Sequence changes in a nanobody directed at a Hydrogenophaga RND transporter

A loop proline, the first of an adjacent pair flanked by methionines, marked the site examined on the target, an RND transporter from Hydrogenophaga. The binder was a nanobody (VHH), and a script chose the changes made to it. All structures and outcomes were computed rather than measured, with the effect of each change inferred from the predicted interface.

Target sequence: MHQPSSRTLQRLAARLATTVLIGSATIAHSQTAPPAPASPAASPAASLPLVAAEVRKVDLRAGKITLKHGEIPNLEMPPMTMVFVVEDAALLDQLKPGDRVKFTADKRLGSYKVLTLQRDE

Starting binder sequence: QVQLQESGGGLVQTGGSLRLSCKASGRTSNIILIAWSRQAPGKQREFVASINLRDGTTYYSGSVKGRFTVSRDNAKETVYLQMNDLKPEDSAVYYCAAIVSIDDDDDYAFDMYWGRGTQVTVSS

In silico complex, binder last:
């Protein structure tokens, strides 16, 4: 008989059902997410700000990348050149020194990690 | 392990100048970079300027480039922010921060240490 949290979920579901009245709600998936023209669409990890950088070194075997990056607002980190851990080695494929990229990063378990990365060119 | 103390804030008129100081103490030999950031009421803290203590490289935000200069005095373990041609938009609490290497063998493990801040107020 302890279900106070299910009422919160029921409120969310009712609001999602009401979104049908916002026009194409049946077309909006869980859409429910409001249109946010000021906010770009992002993956969950990419809710963090995208940062521009230049690749300075790629170490595929160690799963690391050296980036000369701009300010990283979520870390309050100034522009600098540093090494990041990249746990998804597929992100490092085809990168080479001099490439320009956009990336997101966070600090996890004492290490600075790239969460998403894409080549600009 | 690293303590930072800002000083030099105050009230100044538009077009005026101030020089902020960031004095570092404690285990300062591991400091890689000192940055200045600022926070105006109701806004997020934003980057202003930085100096890399290993190679002397400096960076400036677009809003301050050409008006602010960051420099260091190694003998006093102090980094300065010279602020010229101040505008009301420069009014904020100014913080210095240190990026410190904390592990020789754990590639690029860093901590950031922040000072308490110093108020800069630019009047019209």
């Amino acid at each position: 008989m302890h279900q106070p949290s299910s009422r919160t979920l029921q409120r969310l579901a009712a609001r999602l059902a009401t979104t049908v009245l916002i026009g194409s709600a049946t077309i909006a998936h869980s859409q429910t997410a409001p249109p946010a023209p000021a906010s770009p669409a992002a993956s969950p990890a990419a809710s963090l700000p995208l940062v521009a950088a230049e690749v300075r070194k790629v170490d595929l075997r160690a799963g690391k990348i050296t980036l000369k990056h701009g300010e990283i607002p979520n870390l309050e980190m100034p522009p600098m050149t540093m090494v990041f851990v990249v746990e998804d080695a597929a992100l490092l494929d085809q990168l080479k020194p001099g490439d320009r990229v956009k990336f997101t990063a966070d600090k996890r378990l004492g290490s600075y990690k790239v969460l998403t990365l894409q080549r600009d060119e | 392990q690293v303590q930072l103390q800002e000083s030099g804030g105050g009230l100044v008129q538009t077009g005026g100048s101030l020089r902020l100081s960031c004095k570092a103490s404690g285990r300062t030999s591991n400091i890689i970079l000192i940055a200045w950031s600022r926070q105006a009421p109701g806004k997020q803290r934003e980057f202003v300027a930085s100096i890399n203590l290993r190679d002397g490289t400096t960076y400036y935000s677009g809003s301050v480039k050409g008006r602010f200069t960051v420099s260091r005095d190694n003998a006093k373990e102090t980094v300065y922010l010279q602020m010229n041609d101040l505008k009301p938009e420069d009014s904020a609490v100014y913080y210095c921060a240190a990026i410190v290497s904390i592990d020789d063998d754990d590639d690029y493990a860093f901590d950031m240490y922040w000072g308490r801040g110093t108020q800069v107020t630019v009047s019209s």

Residues were numbered sequentially along each chain, without an antibody numbering scheme. In the starting model the proline, target P78, was surrounded by binder L33 and A35 of CDR1, F47 of the framework and I99 of CDR3. Binder R45 formed a salt bridge with target E76, while CDR3 reached the strand carrying target M80, M82 and V83. This design was the first running best.

(1) The first candidate combined L33->M in CDR1 with S50->R in CDR2. Binder L33 had rested against target P78, and S50 had only grazed P79. Following these changes, the binder was predicted to bind much less tightly than the running best, and neither was kept. The model could not place the candidate on the target reliably, so no new contacts could be assigned. Two longer side chains may have crowded the prolines, but their effects could not be separated.

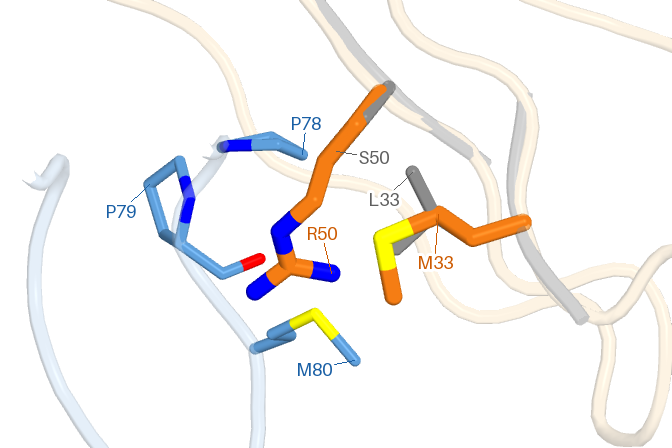
L33->M and S50->R are shown near target P78, P79 and M80, with the candidate laid onto the earlier pose, old side chains in gray, new ones in orange and target residues in blue. Each close-up shows one of several predicted models, with close polar atoms joined by dashes; the discussion ignores those that don't recur across predictions.

(2) S50->T added a methyl group to the binder serine at the edge of target P79. The predicted effect on binding was unfavorable, and the serine was retained. T50 met target P78, but binder L33 lost that proline, D107 lost its salt bridge with target K64, and F110 lost contact with target Y112. In this setting, the added contact apparently did not repay what was disturbed elsewhere.

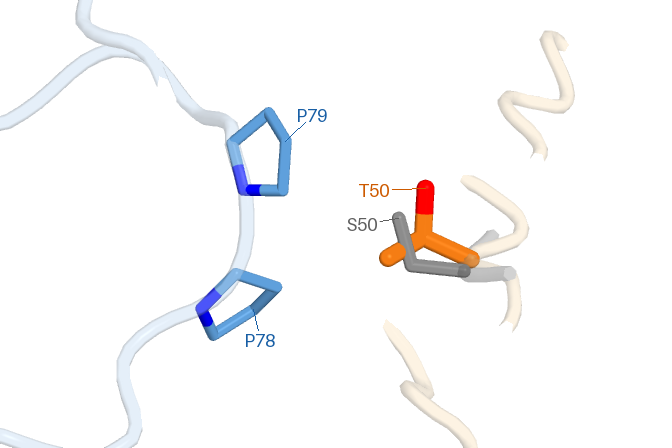
S50->T is shown with target P78 and P79.

(3) A35->E in CDR1 was paired with Y59->R in CDR2. The alanine had touched target P78, and the tyrosine had lain against P79. Under these changes, computed affinity fell sharply, and the candidate was discarded. The binder adopted a different pose near the start of the target chain, with E35 against target A17 and R59 hydrogen-bonded to target Q10. Two charged groups probably suited the nonpolar proline rings poorly, although neither change was tested alone.

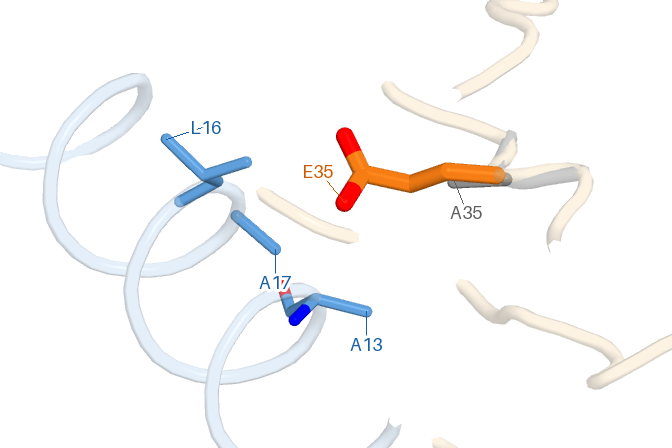
A35->E is shown with target A13, L16 and A17, with the old binder laid onto the new pose.

(4) This candidate carried S50->R, beside target P79, and Y108->V, which replaced a CDR3 tyrosine resting on target V83. When both were introduced, the model indicated looser binding, and the running best stood. Binder R50 contacted target P78 and hydrogen-bonded to the P79 backbone, while V108 lay against target V83, F84 and V85. These added contacts did not explain the decline. One possible cost was the partial removal of a charged arginine from water.

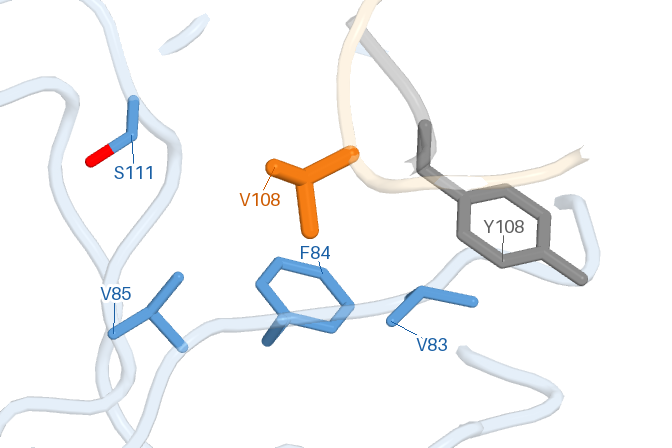
Y108->V is shown with target V83, F84, V85 and S111.

(5) S50->R, again next to target P79, was combined with Y108->F, which removed only the hydroxyl from the ring touching target V83. This variant was expected to leave the binder less able to bind, and it was not adopted. R50 again hydrogen-bonded to the target P79 backbone, F108 contacted target K64, V83 and V85, and binder L33 moved from target P78 to M80. Declines with two quite different residues at binder position 108 cast suspicion on the shared arginine, without isolating it.

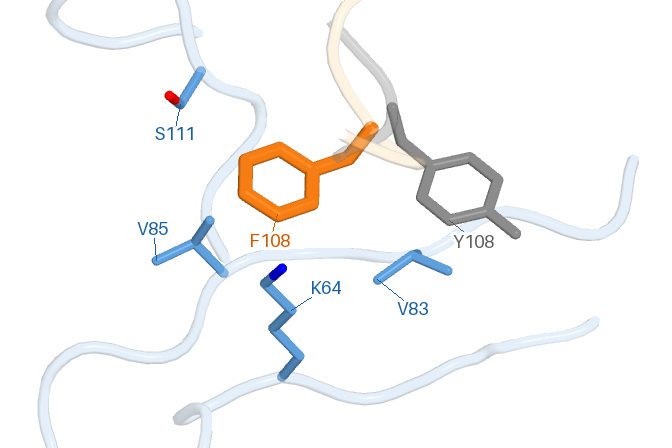
Y108->F is shown with target K64, V83, V85 and S111.

(6) A109->G removed a CDR3 methyl group that had made no persistent contact with the target. Following this change, the binder was predicted to bind about as tightly as the running best, which stayed in place. The glycine likewise found no lasting partner. Binder Y108 gained contact with target K64, while D107 lost its salt bridge to that lysine and Y59 left target P79. These differences either balanced or mattered little.

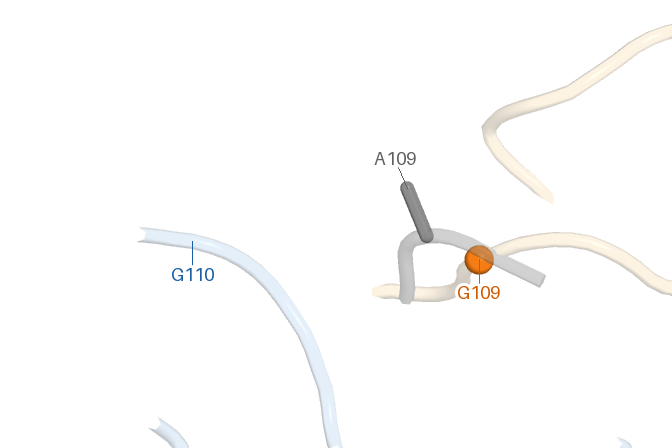
A109->G is shown with target G110.

(7) Y59->W enlarged the binder ring lying on target P79, and M112->V shortened a CDR3 side chain that had reached target M77. The pair was computed to be strongly unfavorable for binding and was dropped. W59 still met P79, but V112 made no stable contact, and the salt bridge from binder D107 to target K64 disappeared. Valine was plausibly too short to reach the target loop, though the bulkier tryptophan may also have contributed.

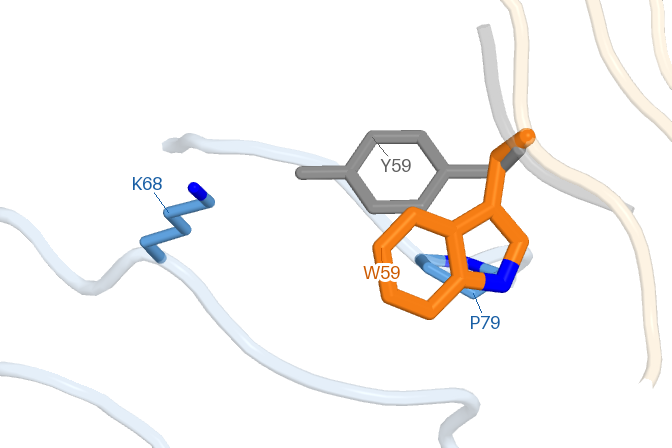
Y59->W is shown with target K68 and P79.

(8) Y59->L and F110->G removed two aromatic rings from the binder. Y59 had contacted target P79, and F110, in CDR3, had lain against target M82 and Y112. Under these changes, predicted affinity held roughly steady, and the running best was retained. L59 preserved the proline contact, whereas the new glycine only brushed target K107, G110 and Y112. Binder L33 lost target P78, and D107 lost its bridge to target K64. The contacts did not explain why so much could be given up at no evident cost.

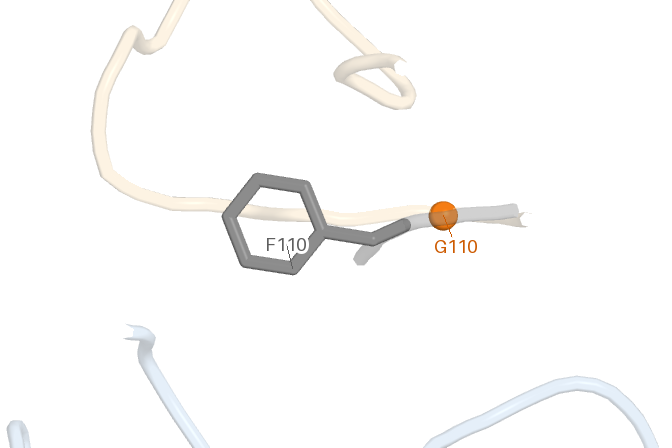
F110->G is shown with the old binder laid onto the new pose and no target residue near enough to draw.

(9) S50->T and Y59->V altered two CDR2 residues facing target P79, which the serine had skimmed and the tyrosine had pressed against. With both introduced, modelled binding was essentially unchanged, and neither was carried forward. T50 contacted target P78, and V59 had no consistent partner. Binder L33 again lost P78, while target K64 exchanged its salt bridge with D107 for contact with Y108. Since S50->T alone had been unfavorable, its cost appeared to depend on the residue at position 59.

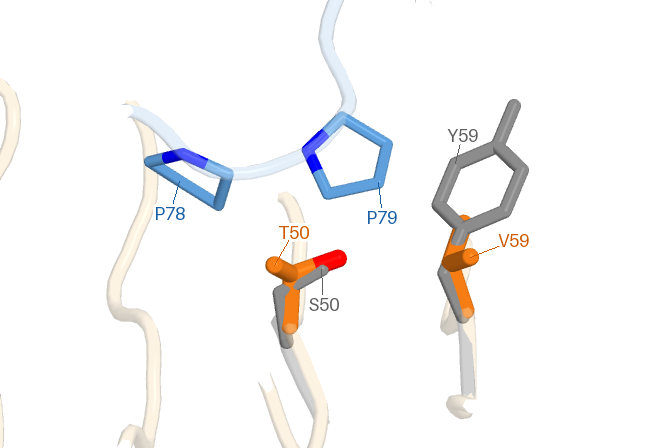
S50->T and Y59->V are shown with target P78 and P79, with the old binder laid onto the new pose.

(10) Y108->L and A109->E changed neighboring CDR3 residues, of which only the tyrosine had steadily touched the target, at V83. The variant was predicted to leave the binder about as able to bind as before, so the starting design remained the running best. L108 spread across target K64, V83, F84 and V85, and E109 made no regular contact. In this pose, an aliphatic side chain seemed an adequate substitute for the ring.

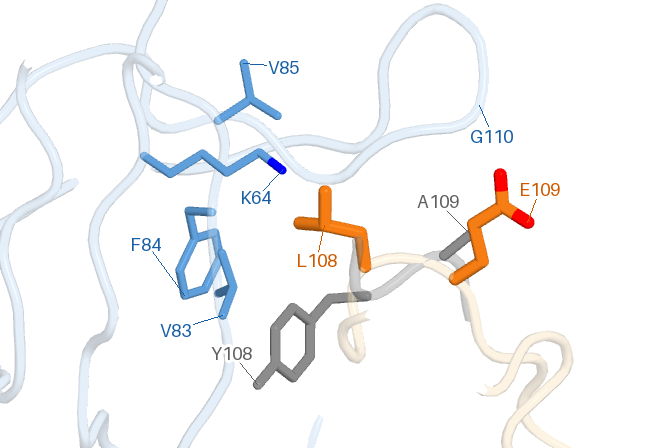
Y108->L and A109->E are shown with target K64, V83, F84, V85 and G110.

(11) L33->I was combined with M112->R. Binder L33 had rested on target P78, and M112 on target M77. Following these changes, the binder was predicted to bind more tightly, and the candidate became the running best. In a shifted pose, I33 contacted target P78 and M80, and R112 hydrogen-bonded to the backbone of target L75 and E76. Target E76 also gained a hydrogen bond from binder S37 and contact with F47. Binder S50 now met target P78 while A35 left it, and F47 lost both target P79 and its backbone hydrogen bond with E71. Arginine is long and can donate hydrogen bonds to exposed loop carbonyls, which may have secured this arrangement, but the gain belonged to the pair.

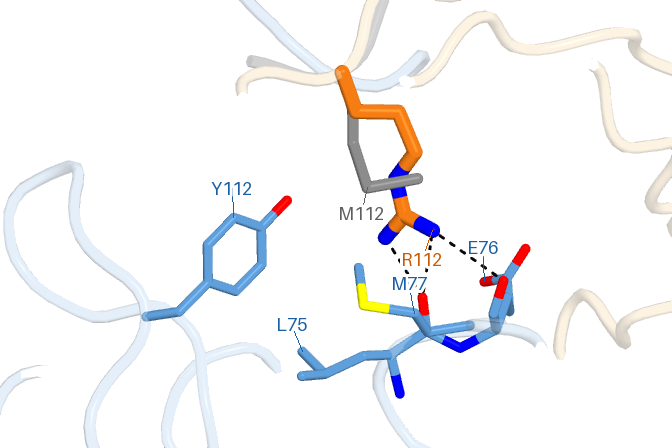
M112->R is shown with target L75, E76, M77 and Y112, with the old binder laid onto the new pose.

(12) The next candidate carried Y59->Q and A109->I. In the running best, binder Y59 hydrogen-bonded to target E71 and lay against E71 and P79, while A109 grazed target V83. The predicted effect was unfavorable, and both changes were set aside. Q59 kept only P79, and I109 had no lasting contact. The pose shifted, restoring the starting contacts of binder A35 and F47 but separating I33 from target P78, and S37 and F47 from target E76. A poorer hold on the two target glutamates was a possible cause.

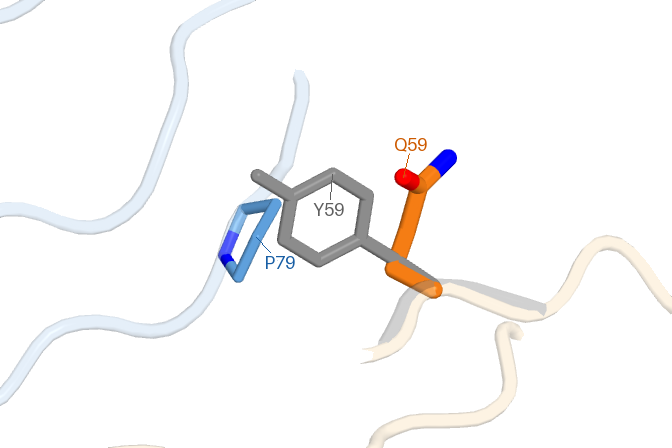
Y59->Q is shown with target P79, with the old binder laid onto the new pose.

(13) Y59->R replaced the binder tyrosine engaging target E71 and P79, and D107->T replaced a CDR3 aspartate now in marginal contact with target K57 and V83. Under these changes, modelled affinity dropped steeply, and the running best stood. R59 still touched P79 but lay close to the like charge of target K68. In the shifted pose, binder T107 and Y108 met target V83, and A35 and F47 regained target P78 and P79, respectively. Binder S37 and F47 lost target E76, and S50 lost P78. Charge repulsion may have contributed here, and both candidates containing R59 fared badly, although each carried a second change.

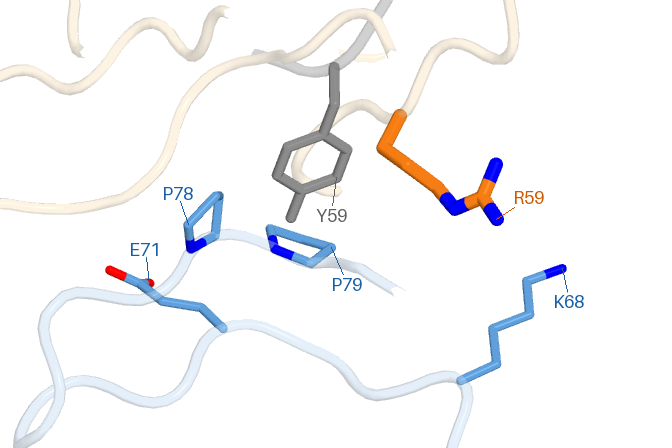
Y59->R is shown with target K68, E71, P78 and P79.

(14) S50->M and Y59->I placed nonpolar side chains in CDR2, where the serine had contacted target P78 and the tyrosine had engaged E71 and P79. When both were introduced, predicted binding stayed about level, and the running best was kept. M50 only skimmed target P79, while I59 rested against it. The pose shifted much as in candidate 12, with the same losses at target E76 and P78, so those losses alone could not explain that earlier decline. Nonpolar residues beside the prolines may have compensated here.

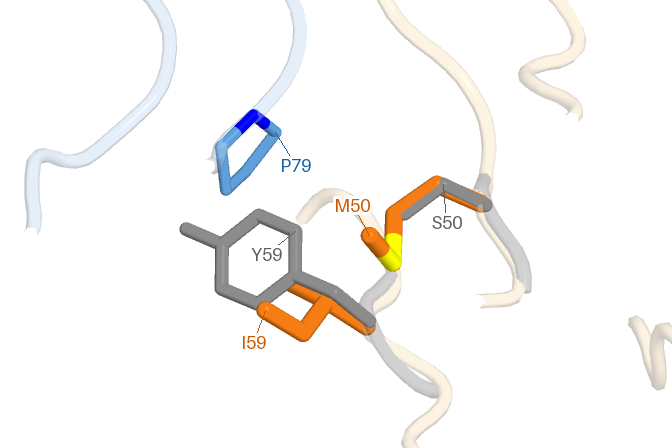
Y59->I and S50->M are shown with target P79, with the old binder laid onto the new pose.

(15) R112->V replaced the binder arginine that hydrogen-bonded to the backbone of target L75 and E76. This variant was expected to leave the binder less able to bind, and the arginine was retained. The pose shifted, and V112 made only glancing contact with the target's Y112. This single change supported the inference that position 112 benefited from reaching the target loop, as methionine and arginine had done and valine twice had not.

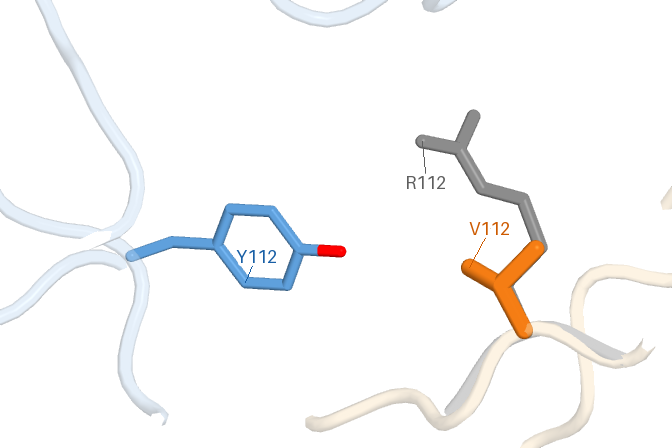
Binder R112->V is shown with target Y112, with the old binder laid onto the new pose.

(16) I32->R put a charged side chain at a CDR1 position that had no sustained contact with the target. Following this change, the binder was predicted to bind more tightly, and the candidate became the running best. R32 itself made no sustained contact either, but the pose shifted and binder D111 formed a salt bridge with target K107. The benefit was presumably indirect, and the contacts did not reveal how the arginine brought it about.

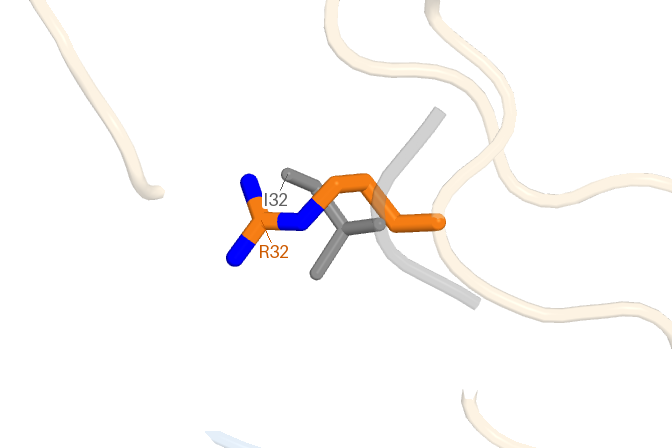
I32->R is shown with no target residue near enough to draw.

(17) S101->A and Y108->G both trimmed CDR3 side chains. Binder S101 had no stable target contact, whereas Y108 by now lay against target T66, T81 and M82 and shared a backbone-to-backbone hydrogen bond with V83. The computed effect on binding was strongly unfavorable, and the candidate was discarded. G108 kept the backbone bond but none of the packing. The pose shifted, parting binder F47 from target E76 and D111 from target K107. Loss of the ring against the target strands was the likelier cause, although it was not isolated.

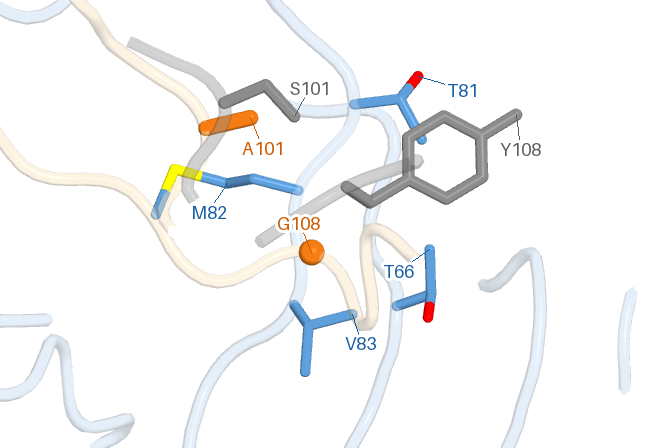
Y108->G and S101->A are shown with target T66, T81, M82 and V83.

(18) I99->F and S101->R both enlarged CDR3 side chains. Binder I99 had contacted target P78 and M80, while S101 had no regular partner on the target. Under these changes, predicted affinity went up, and both were carried forward. F99 kept P78 and M80 and added target M77, while binder I33 lost P78 as the pose shifted. R101 made no persistent contact. The broader aromatic ring probably fitted the proline and its flanking methionines better, but an indirect contribution from the arginine could not be excluded.

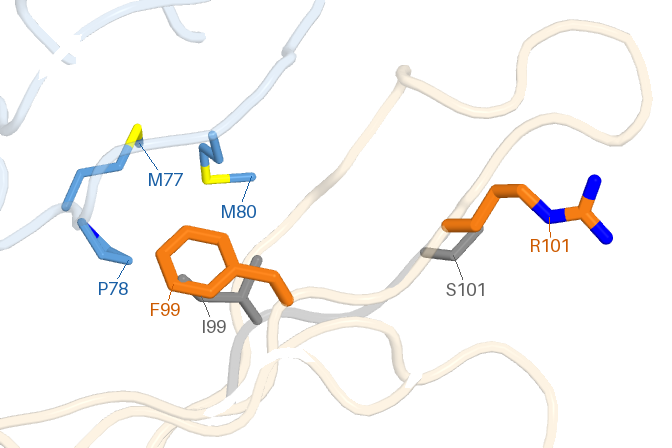
I99->F and S101->R are shown with target M77, P78 and M80.

Candidate 18 was the best design overall, and its interface was predicted with confidence. It carried I32->R, L33->I, I99->F, S101->R and M112->R, and its modelled binding was far better than that of the starting design.

Final binder sequence: QVQLQESGGGLVQTGGSLRLSCKASGRTSNIRIIAWSRQAPGKQREFVASINLRDGTTYYSGSVKGRFTVSRDNAKETVYLQMNDLKPEDSAVYYCAAFVRIDDDDDYAFDRYWGRGTQVTVSS

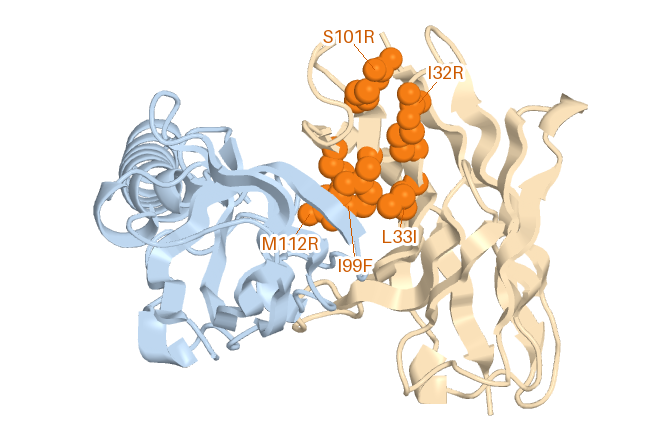
The whole final complex is shown with the target in pale blue, the binder in pale orange and the side chains that differ from the start as orange spheres.

Taken together, the predictions favored a binder that covered the target's methionines and prolines with nonpolar side chains. Binder F99 spanned target M77, P78 and M80, supported by I33 on M80 and F47 on P78. On the target strands, a substantial side chain at binder position 108 appeared important, with tyrosine serving in the final pose and leucine tolerated in the starting one. Binder F110 covered target M80 and M82, although its ring had been dispensable in an earlier paired change.

Around that patch, the predictions favored polar groups with specific partners. Binder R112 reached the backbone of target L75 and E76, framework S37 and R45 held E76, and D111 paired with target K107. Arginine was also favored over isoleucine at binder position 32, without steady contact. No candidate that altered S50 or Y59 improved on the running best, although leucine, valine and isoleucine were tolerated at 59 in paired changes. The predictions argued against valine at 112 and against threonine at 50 on its own. On the weaker evidence of paired changes, they also disfavored glycine at 108 and charged residues facing the target prolines from binder positions 35, 50 and 59.